Scientist: The target is dipeptidase PepE: MKALLGSGGIGTQERRTMYRALMAEHFSGCKRVVFVPFAGHDHDGYTNRMREYAGDSDYELIGLHEFDDHLTAIESMDGIYVGGGNTWLLVRELHERGLIEPIREAILERGIPYAGVSAGSNAACPTMQTTNDMPITLVPSFETFNIIPFQINPHYHPGGIWFRESEEGDFEKHFGETRARRISEYHETHDLPVIGLYEGSFLRCENGRHELLGNKAAIIRKGEEVFTVNPGVILSDELTIL

The starting minibinder is: SLMNDFWVKVERLTKEAKAKGMSAQEYVRRANELLAEIKAKDGSIDVHELNDDVARYAAYHGGMNYFDLTMA

Predicted structure:
Amino acid sequence: MKALLGSGGIGTQERRTMYRALMAEHFSGCKRVVFVPFAGHDHDGYTNRMREYAGDSDYELIGLHEFDDHLTAIESMDGIYVGGGNTWLLVRELHERGLIEPIREAILERGIPYAGVSAGSNAACPTMQTTNDMPITLVPSFETFNIIPFQINPHYHPGGIWFRESEEGDFEKHFGETRARRISEYHETHDLPVIGLYEGSFLRCENGRHELLGNKAAIIRKGEEVFTVNPGVILSDELTIL
Amino acid sequence: SLMNDFWVKVERLTKEAKAKGMSAQEYVRRANELLAEIKAKDGSIDVHELNDDVARYAAYHGGMNYFDLTMA
């Protein structure tokens, strides 16, 4: 199993350059990679934008929506890339189209590389339940691909936004509800570790080895204080139930 | 302060974006100009962290889609 699981935050040129390099390395030797755009509504526009982000990479990115037979398309591709957007919409579409098991099989049994960003990282988890996204639609099940034995919270941050109370005042960073506090509700009924990926972070997973790249991450475990890890570390016991 | 002047400009851009229905791509382009300006005045600025803060600000105050901002 090979997975590259990202948060977001590739809007700066340095981060976009890193993103392109990581994707090119991850899909090295792949000729055709299927892009799953179902977390958004404009599938053609989204697929074209992601082709632009890939730049001069050696792999071709082909939208799954461009095929009449999605199962045959998945079986013929050298890699899978699930794009971000709304996780509730993505998971509903994956279940209704019968794509959960075929994609899981492609990754776990055929061993093709998987990449996911934002909602696509949630989709790699056992369930979608650690998403931040608005529940804009009903899902048939919270079950996702289950290719990793822990949960991801993408777009993680310790809280805070900048504002000023009046035009005469200075801007200040104000802290509200944290992601960790929201994840504590998940831990009321679930035990899996959660990794909070800061913007610009990627987790590169290969057979139980989980390398943090780009930016830092928060480790959120039931009943324990949240702690932060820097990029460059290999995570193992941090992401297991002890 | 330099940080306050930056945020005044971000506030102004965000109000303009909301009033005109500015795309995430155009907003990010304009925001990157402001980030480059403050970085030039203070090379110690972590422009990546500040950019992430700008995206959150635009989503919260400008009504823009956060995912689109982070991928633009």

Colleague: Every structure and binding effect here is inferred by computation rather than measured.

Scientist: What's the likely effect of swapping F67D, in the binder's fourth helix?

Colleague: Likely no real change. Phenylalanine rests against the target's Y46, G84, G85 and S118. Aspartate keeps only G85 and sits near the like-charged target D133. Elsewhere, binder N32 gains a hydrogen bond to the backbone of target G11, which may compensate. The starting design remains the template.

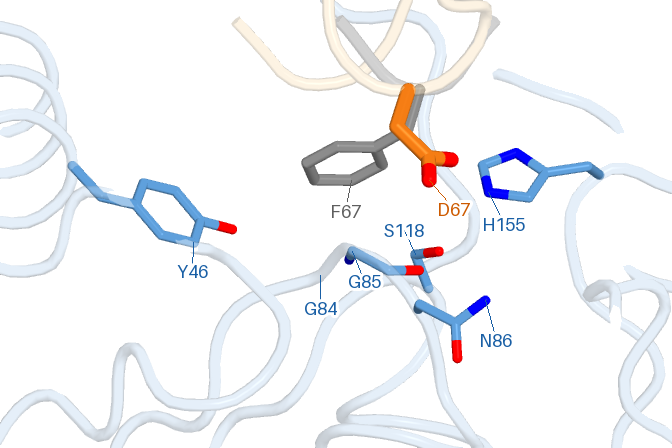
F67D near target Y46, G84, G85 and S118, with the old side chain gray, the new one orange and target residues blue. These views use one predicted model apiece and draw its polar contacts as dashes; the discussion ignores those that don't recur across predictions.

Scientist: Tell me plainly whether W7R with D52E helps or harms.

Colleague: The pair harms predicted binding badly and is dropped. In the template, first-helix W7 lies against the target's aromatic W162 and F171, while third-helix D52 forms a salt bridge with target R15. The variant has no reliable modelled placement, so neither swap can be singled out.

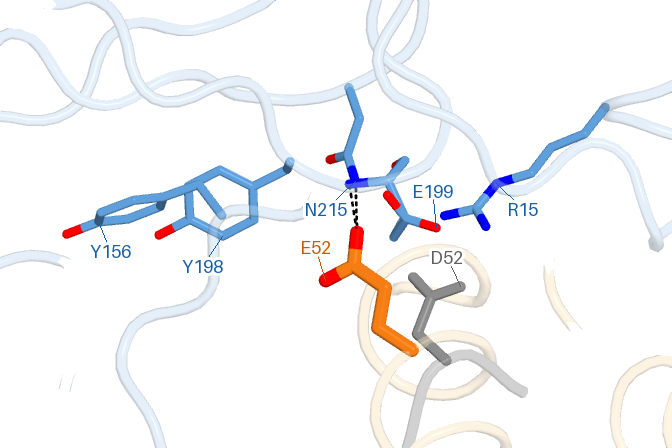
D52E near target R15 and E199.

Scientist: Suppose E11I and T70N were introduced. What would happen to binding?

Colleague: It would probably weaken, so the template stays. Isoleucine in the first helix still touches target F171 but cannot keep glutamate's salt bridge to target R164. Asparagine in the fourth helix retains hydrogen bonds to the target's G9 and I10. The lost bridge is a plausible cost, though either swap could be responsible.

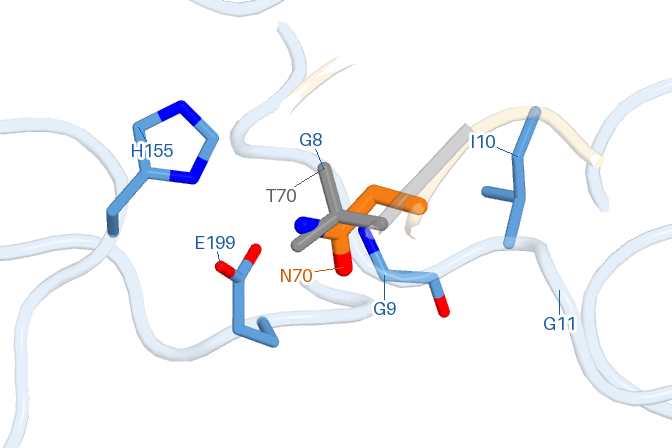
T70N beside target G8, G9 and I10.

Scientist: Does the pair D53E and Y66E favour or disfavour binding?

Colleague: Neither, in the predictions, and it isn't kept. At third-helix position 53, glutamate preserves aspartate's hydrogen bond to target W162 and salt bridge to K173. At fourth-helix position 66, losing tyrosine gives up contacts with target H155 and E199. The new glutamate pairs with target R179 but lies near the negative E199, so gains and losses may cancel.

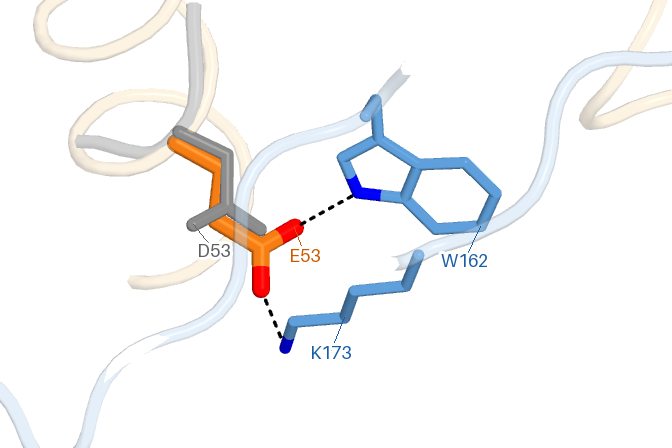
D53E with target W162 and K173.

Scientist: Does W7F disrupt association with the target?

Colleague: No, predicted association is about the same. Phenylalanine meets target W162 and F171 just as tryptophan does, suggesting that a smaller aromatic ring suffices. The template keeps W7.

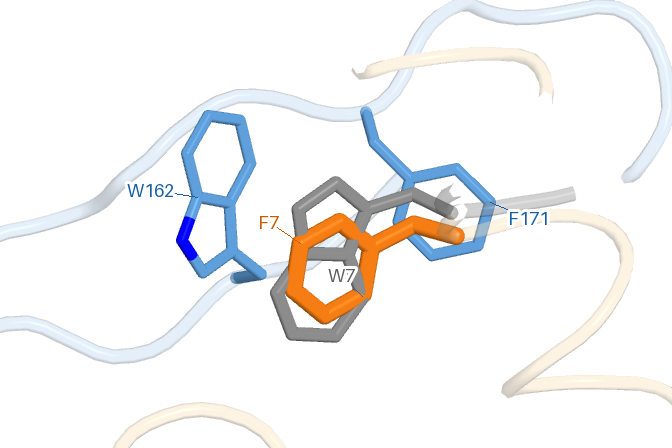
W7F against target W162 and F171.

Scientist: I'm curious whether N51H leaves the target bound more firmly than the template does.

Colleague: Yes, more firmly, as modelled. This third-helix asparagine touches only target T12, while the larger histidine also reaches G11. Binder V28 and N32 engage G11 too, although binder M71 loses some contacts. Fuller coverage of that target loop may explain the gain, and N51H joins the template.

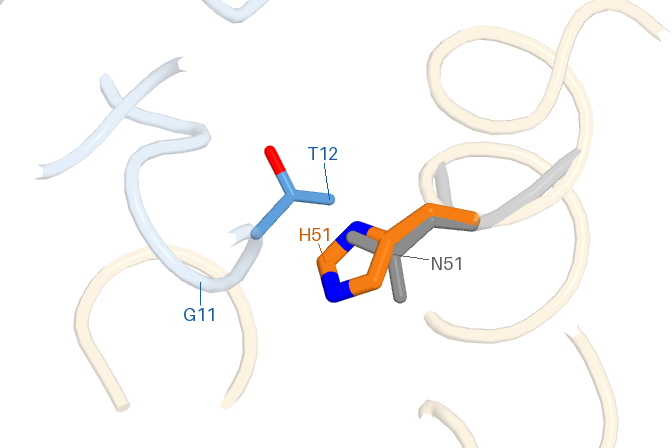
N51H beside target G11 and T12.

Scientist: What's the likely effect of D52S?

Colleague: Likely a large loss in binding, so D52 stays. Aspartate pairs with the target's positive R15 and touches E199, whereas the short, neutral serine hardly reaches either. That suggests the salt bridge is an anchor.

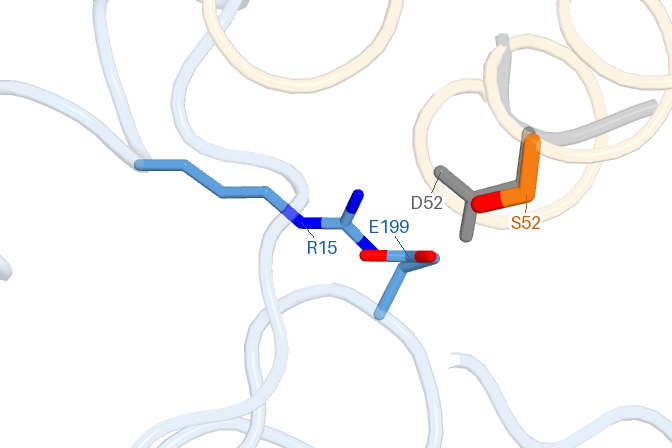
D52S near target R15 and E199.

Scientist: Does M71L, in the fourth helix, help or harm?

Colleague: It harms predicted binding and is set aside. Methionine touches target I10 and hydrogen-bonds through its backbone to target Y53. Leucine keeps both and adds nonpolar contact with the target's Y46, M50 and Y53, so the contacts don't explain the loss.

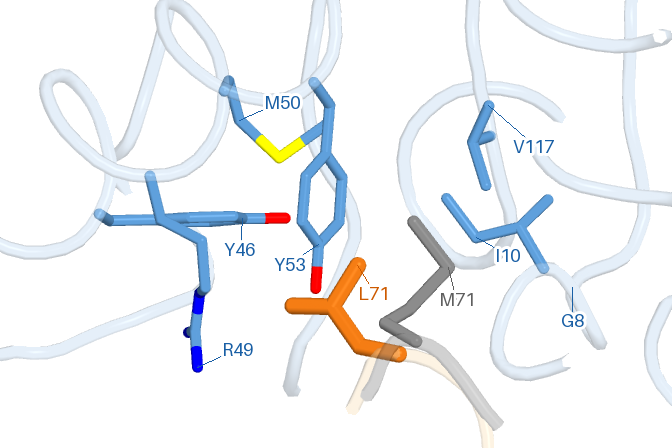
M71L among target I10, Y46, M50 and Y53.

Scientist: Suppose we introduce R56K and Y66H. What happens?

Colleague: Binding would probably weaken, leaving the template unchanged. Lysine in the third helix keeps arginine's contact with target H157 and adds a hydrogen bond to the backbone of G160. Histidine retains target H155 but loses tyrosine's hydrogen bond to E199. That bond also disappears in the neutral round with Y66E, so its loss is an uncertain explanation.

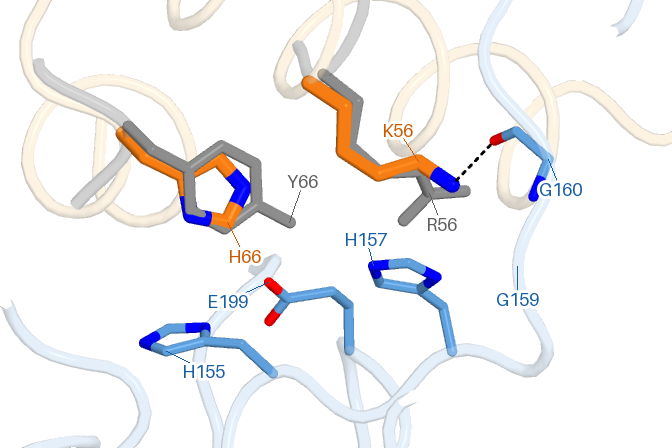
R56K and Y66H near target H155, H157, G160 and E199.

Scientist: Does F67L favour or disfavour binding?

Colleague: It disfavours predicted binding and is dropped. Of the ring's target partners, Y46, G84, G85 and S118, leucine reaches only G85. Binder Y66 also loses close contact with target E199.

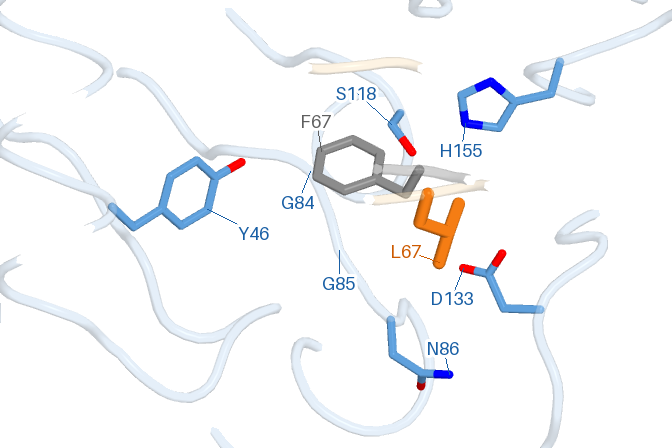
F67L near target Y46, G84, G85 and S118.

Scientist: Does F67I disrupt association?

Colleague: Yes, in the model, so F67 stays. Isoleucine touches target G85 and H155 but misses the ring's other partners, and binder Y66 again loosens from target E199. The flat ring may fit better than branched aliphatic chains. Still, aspartate sheds the same ring contacts without penalty on the earlier template, so lost contact can't be the whole story.

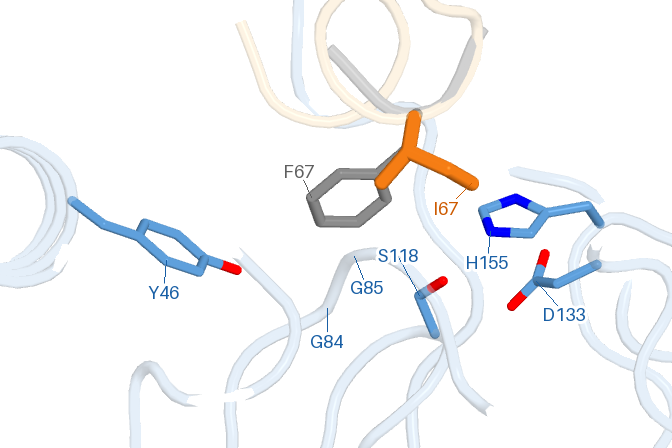
F67I near target Y46, G85 and H155.

Scientist: Would A72S, at the binder's tail, hold the target more firmly?

Colleague: No, less firmly, by prediction, and it isn't adopted. Alanine's backbone hydrogen-bonds to target R16 and Y53, while serine keeps only R16. Binder V28 and N32 also lose target G11, so a small terminal change may shift the fit farther away.

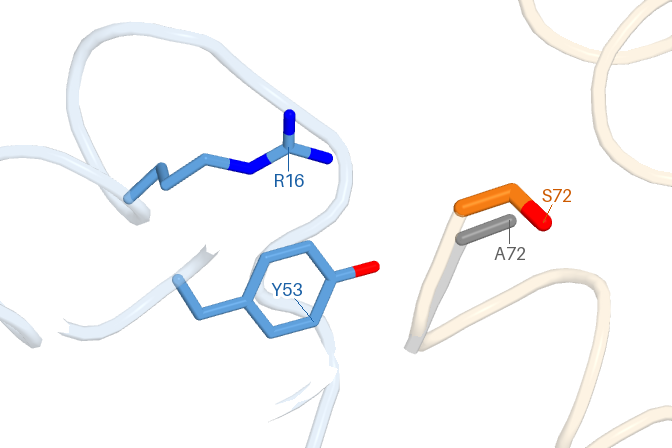
A72S with target R16 and Y53.

Scientist: What's the likely effect of T70Q?

Colleague: Likely a loss in binding, so T70 remains. Glutamine keeps threonine's backbone hydrogen bonds to target G9 and I10 and adds one to G11, but loses contact with G8. Compact threonine may suit this glycine-rich loop better than an amide, which would also fit the earlier pair containing T70N.

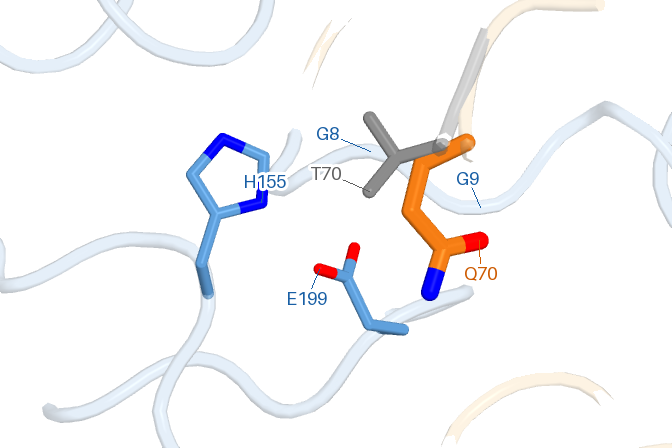
T70Q near target G8, G9 and E199.

Scientist: Plainly, does R56F help or harm?

Colleague: It harms predicted binding greatly and is discarded. Phenylalanine keeps target H157 and adds G159 and I161, but binder N32, Y57 and F67 lose their respective contacts with target G11, F171 and Y46. A rigid ring replacing flexible, charged arginine may unsettle the wider interface.

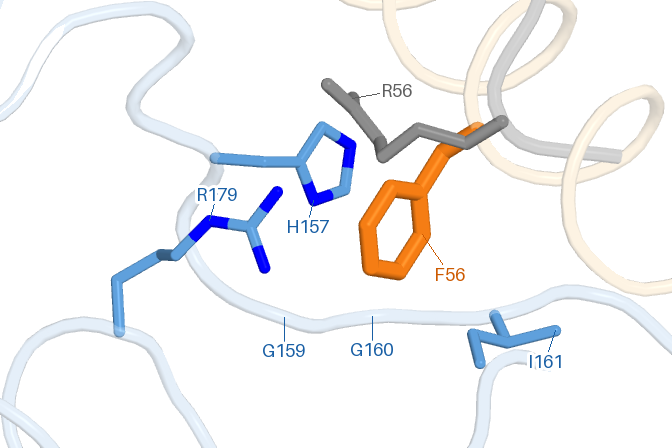
R56F near target H157, G159 and I161.

Scientist: Suppose H48N and Y60K, both in the third helix, were introduced. What would binding do?

Colleague: It would likely improve, and both enter the template. Asparagine preserves histidine's hydrogen bonds to target T12 and E14 and its contact with R15, with less bulk. Position 60 only grazes target I161 with either side chain. Elsewhere, binder E49 gains a salt bridge to target K173, and binder R56 a hydrogen bond to target H157. These may contribute, but neither swap can take the credit alone.

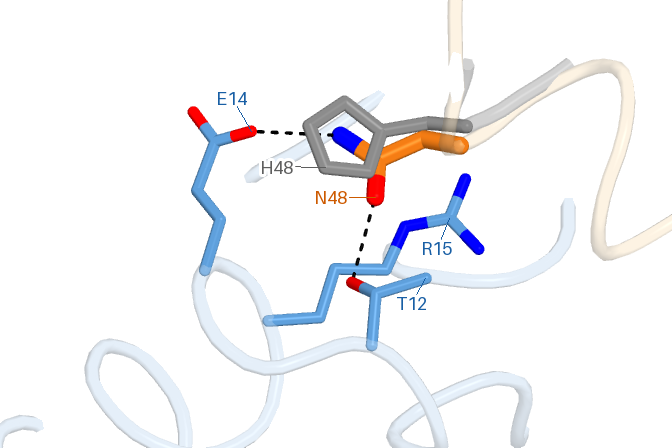
H48N with target T12, E14 and R15.

Scientist: Does H51L favour or disfavour binding?

Colleague: It favours predicted binding and is kept. Leucine covers target G11 and T12 as histidine does. In the second helix, binder Q25 now meets target R49, and binder V28 regains target G11, lost in the previous round. Both replacements for the original asparagine reach G11, so coverage seems useful, and nonpolar leucine may sit there more comfortably.

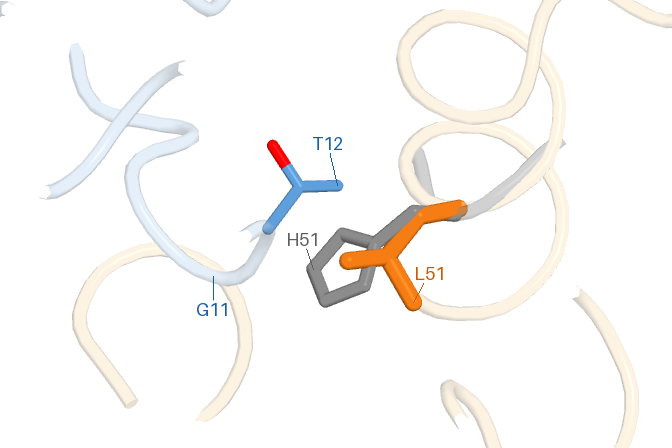
H51L against target G11 and T12.

Scientist: Which design comes out best overall?

Colleague: The one carrying H48N, N51L and Y60K relative to the start, with far better predicted binding and a confidently modelled interface: SLMNDFWVKVERLTKEAKAKGMSAQEYVRRANELLAEIKAKDGSIDVNELLDDVARYAAKHGGMNYFDLTMA

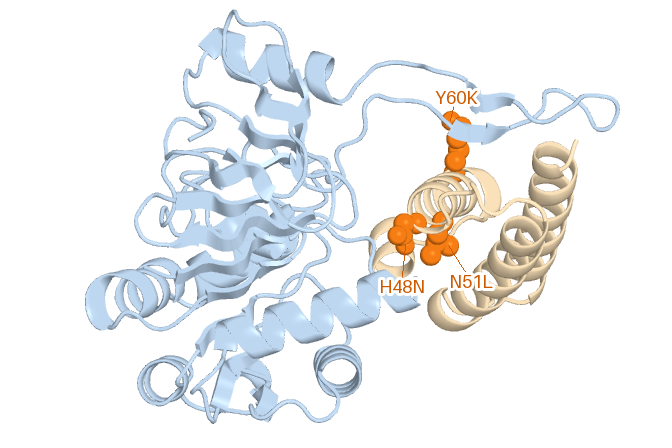
The final complex, with the target pale blue, the binder pale orange and side chains that differ from the start as orange spheres.

Scientist: What does this target want from a binder?

Colleague: The predictions favour aspartate at binder position 52 facing target R15, arginine at 56 beside target H157, and leucine at 51 covering target G11 and T12. Around target W162 and F171, they favour an aromatic ring at binder position 7, with acids at 11 and 53 reaching target R164 and K173, though the acids' roles aren't isolated. Asparagine at 48 and lysine at 60 are supported only as a pair. At the binder's far end, the predictions favour keeping F67, T70, M71 and A72.

They argue most strongly against serine at 52, phenylalanine at 56, and W7R combined with D52E. They also disfavour leucine or isoleucine at 67, glutamine at 70, leucine at 71 and serine at 72. Extra local contacts don't guarantee better predicted binding, so judge each swap by the whole interface.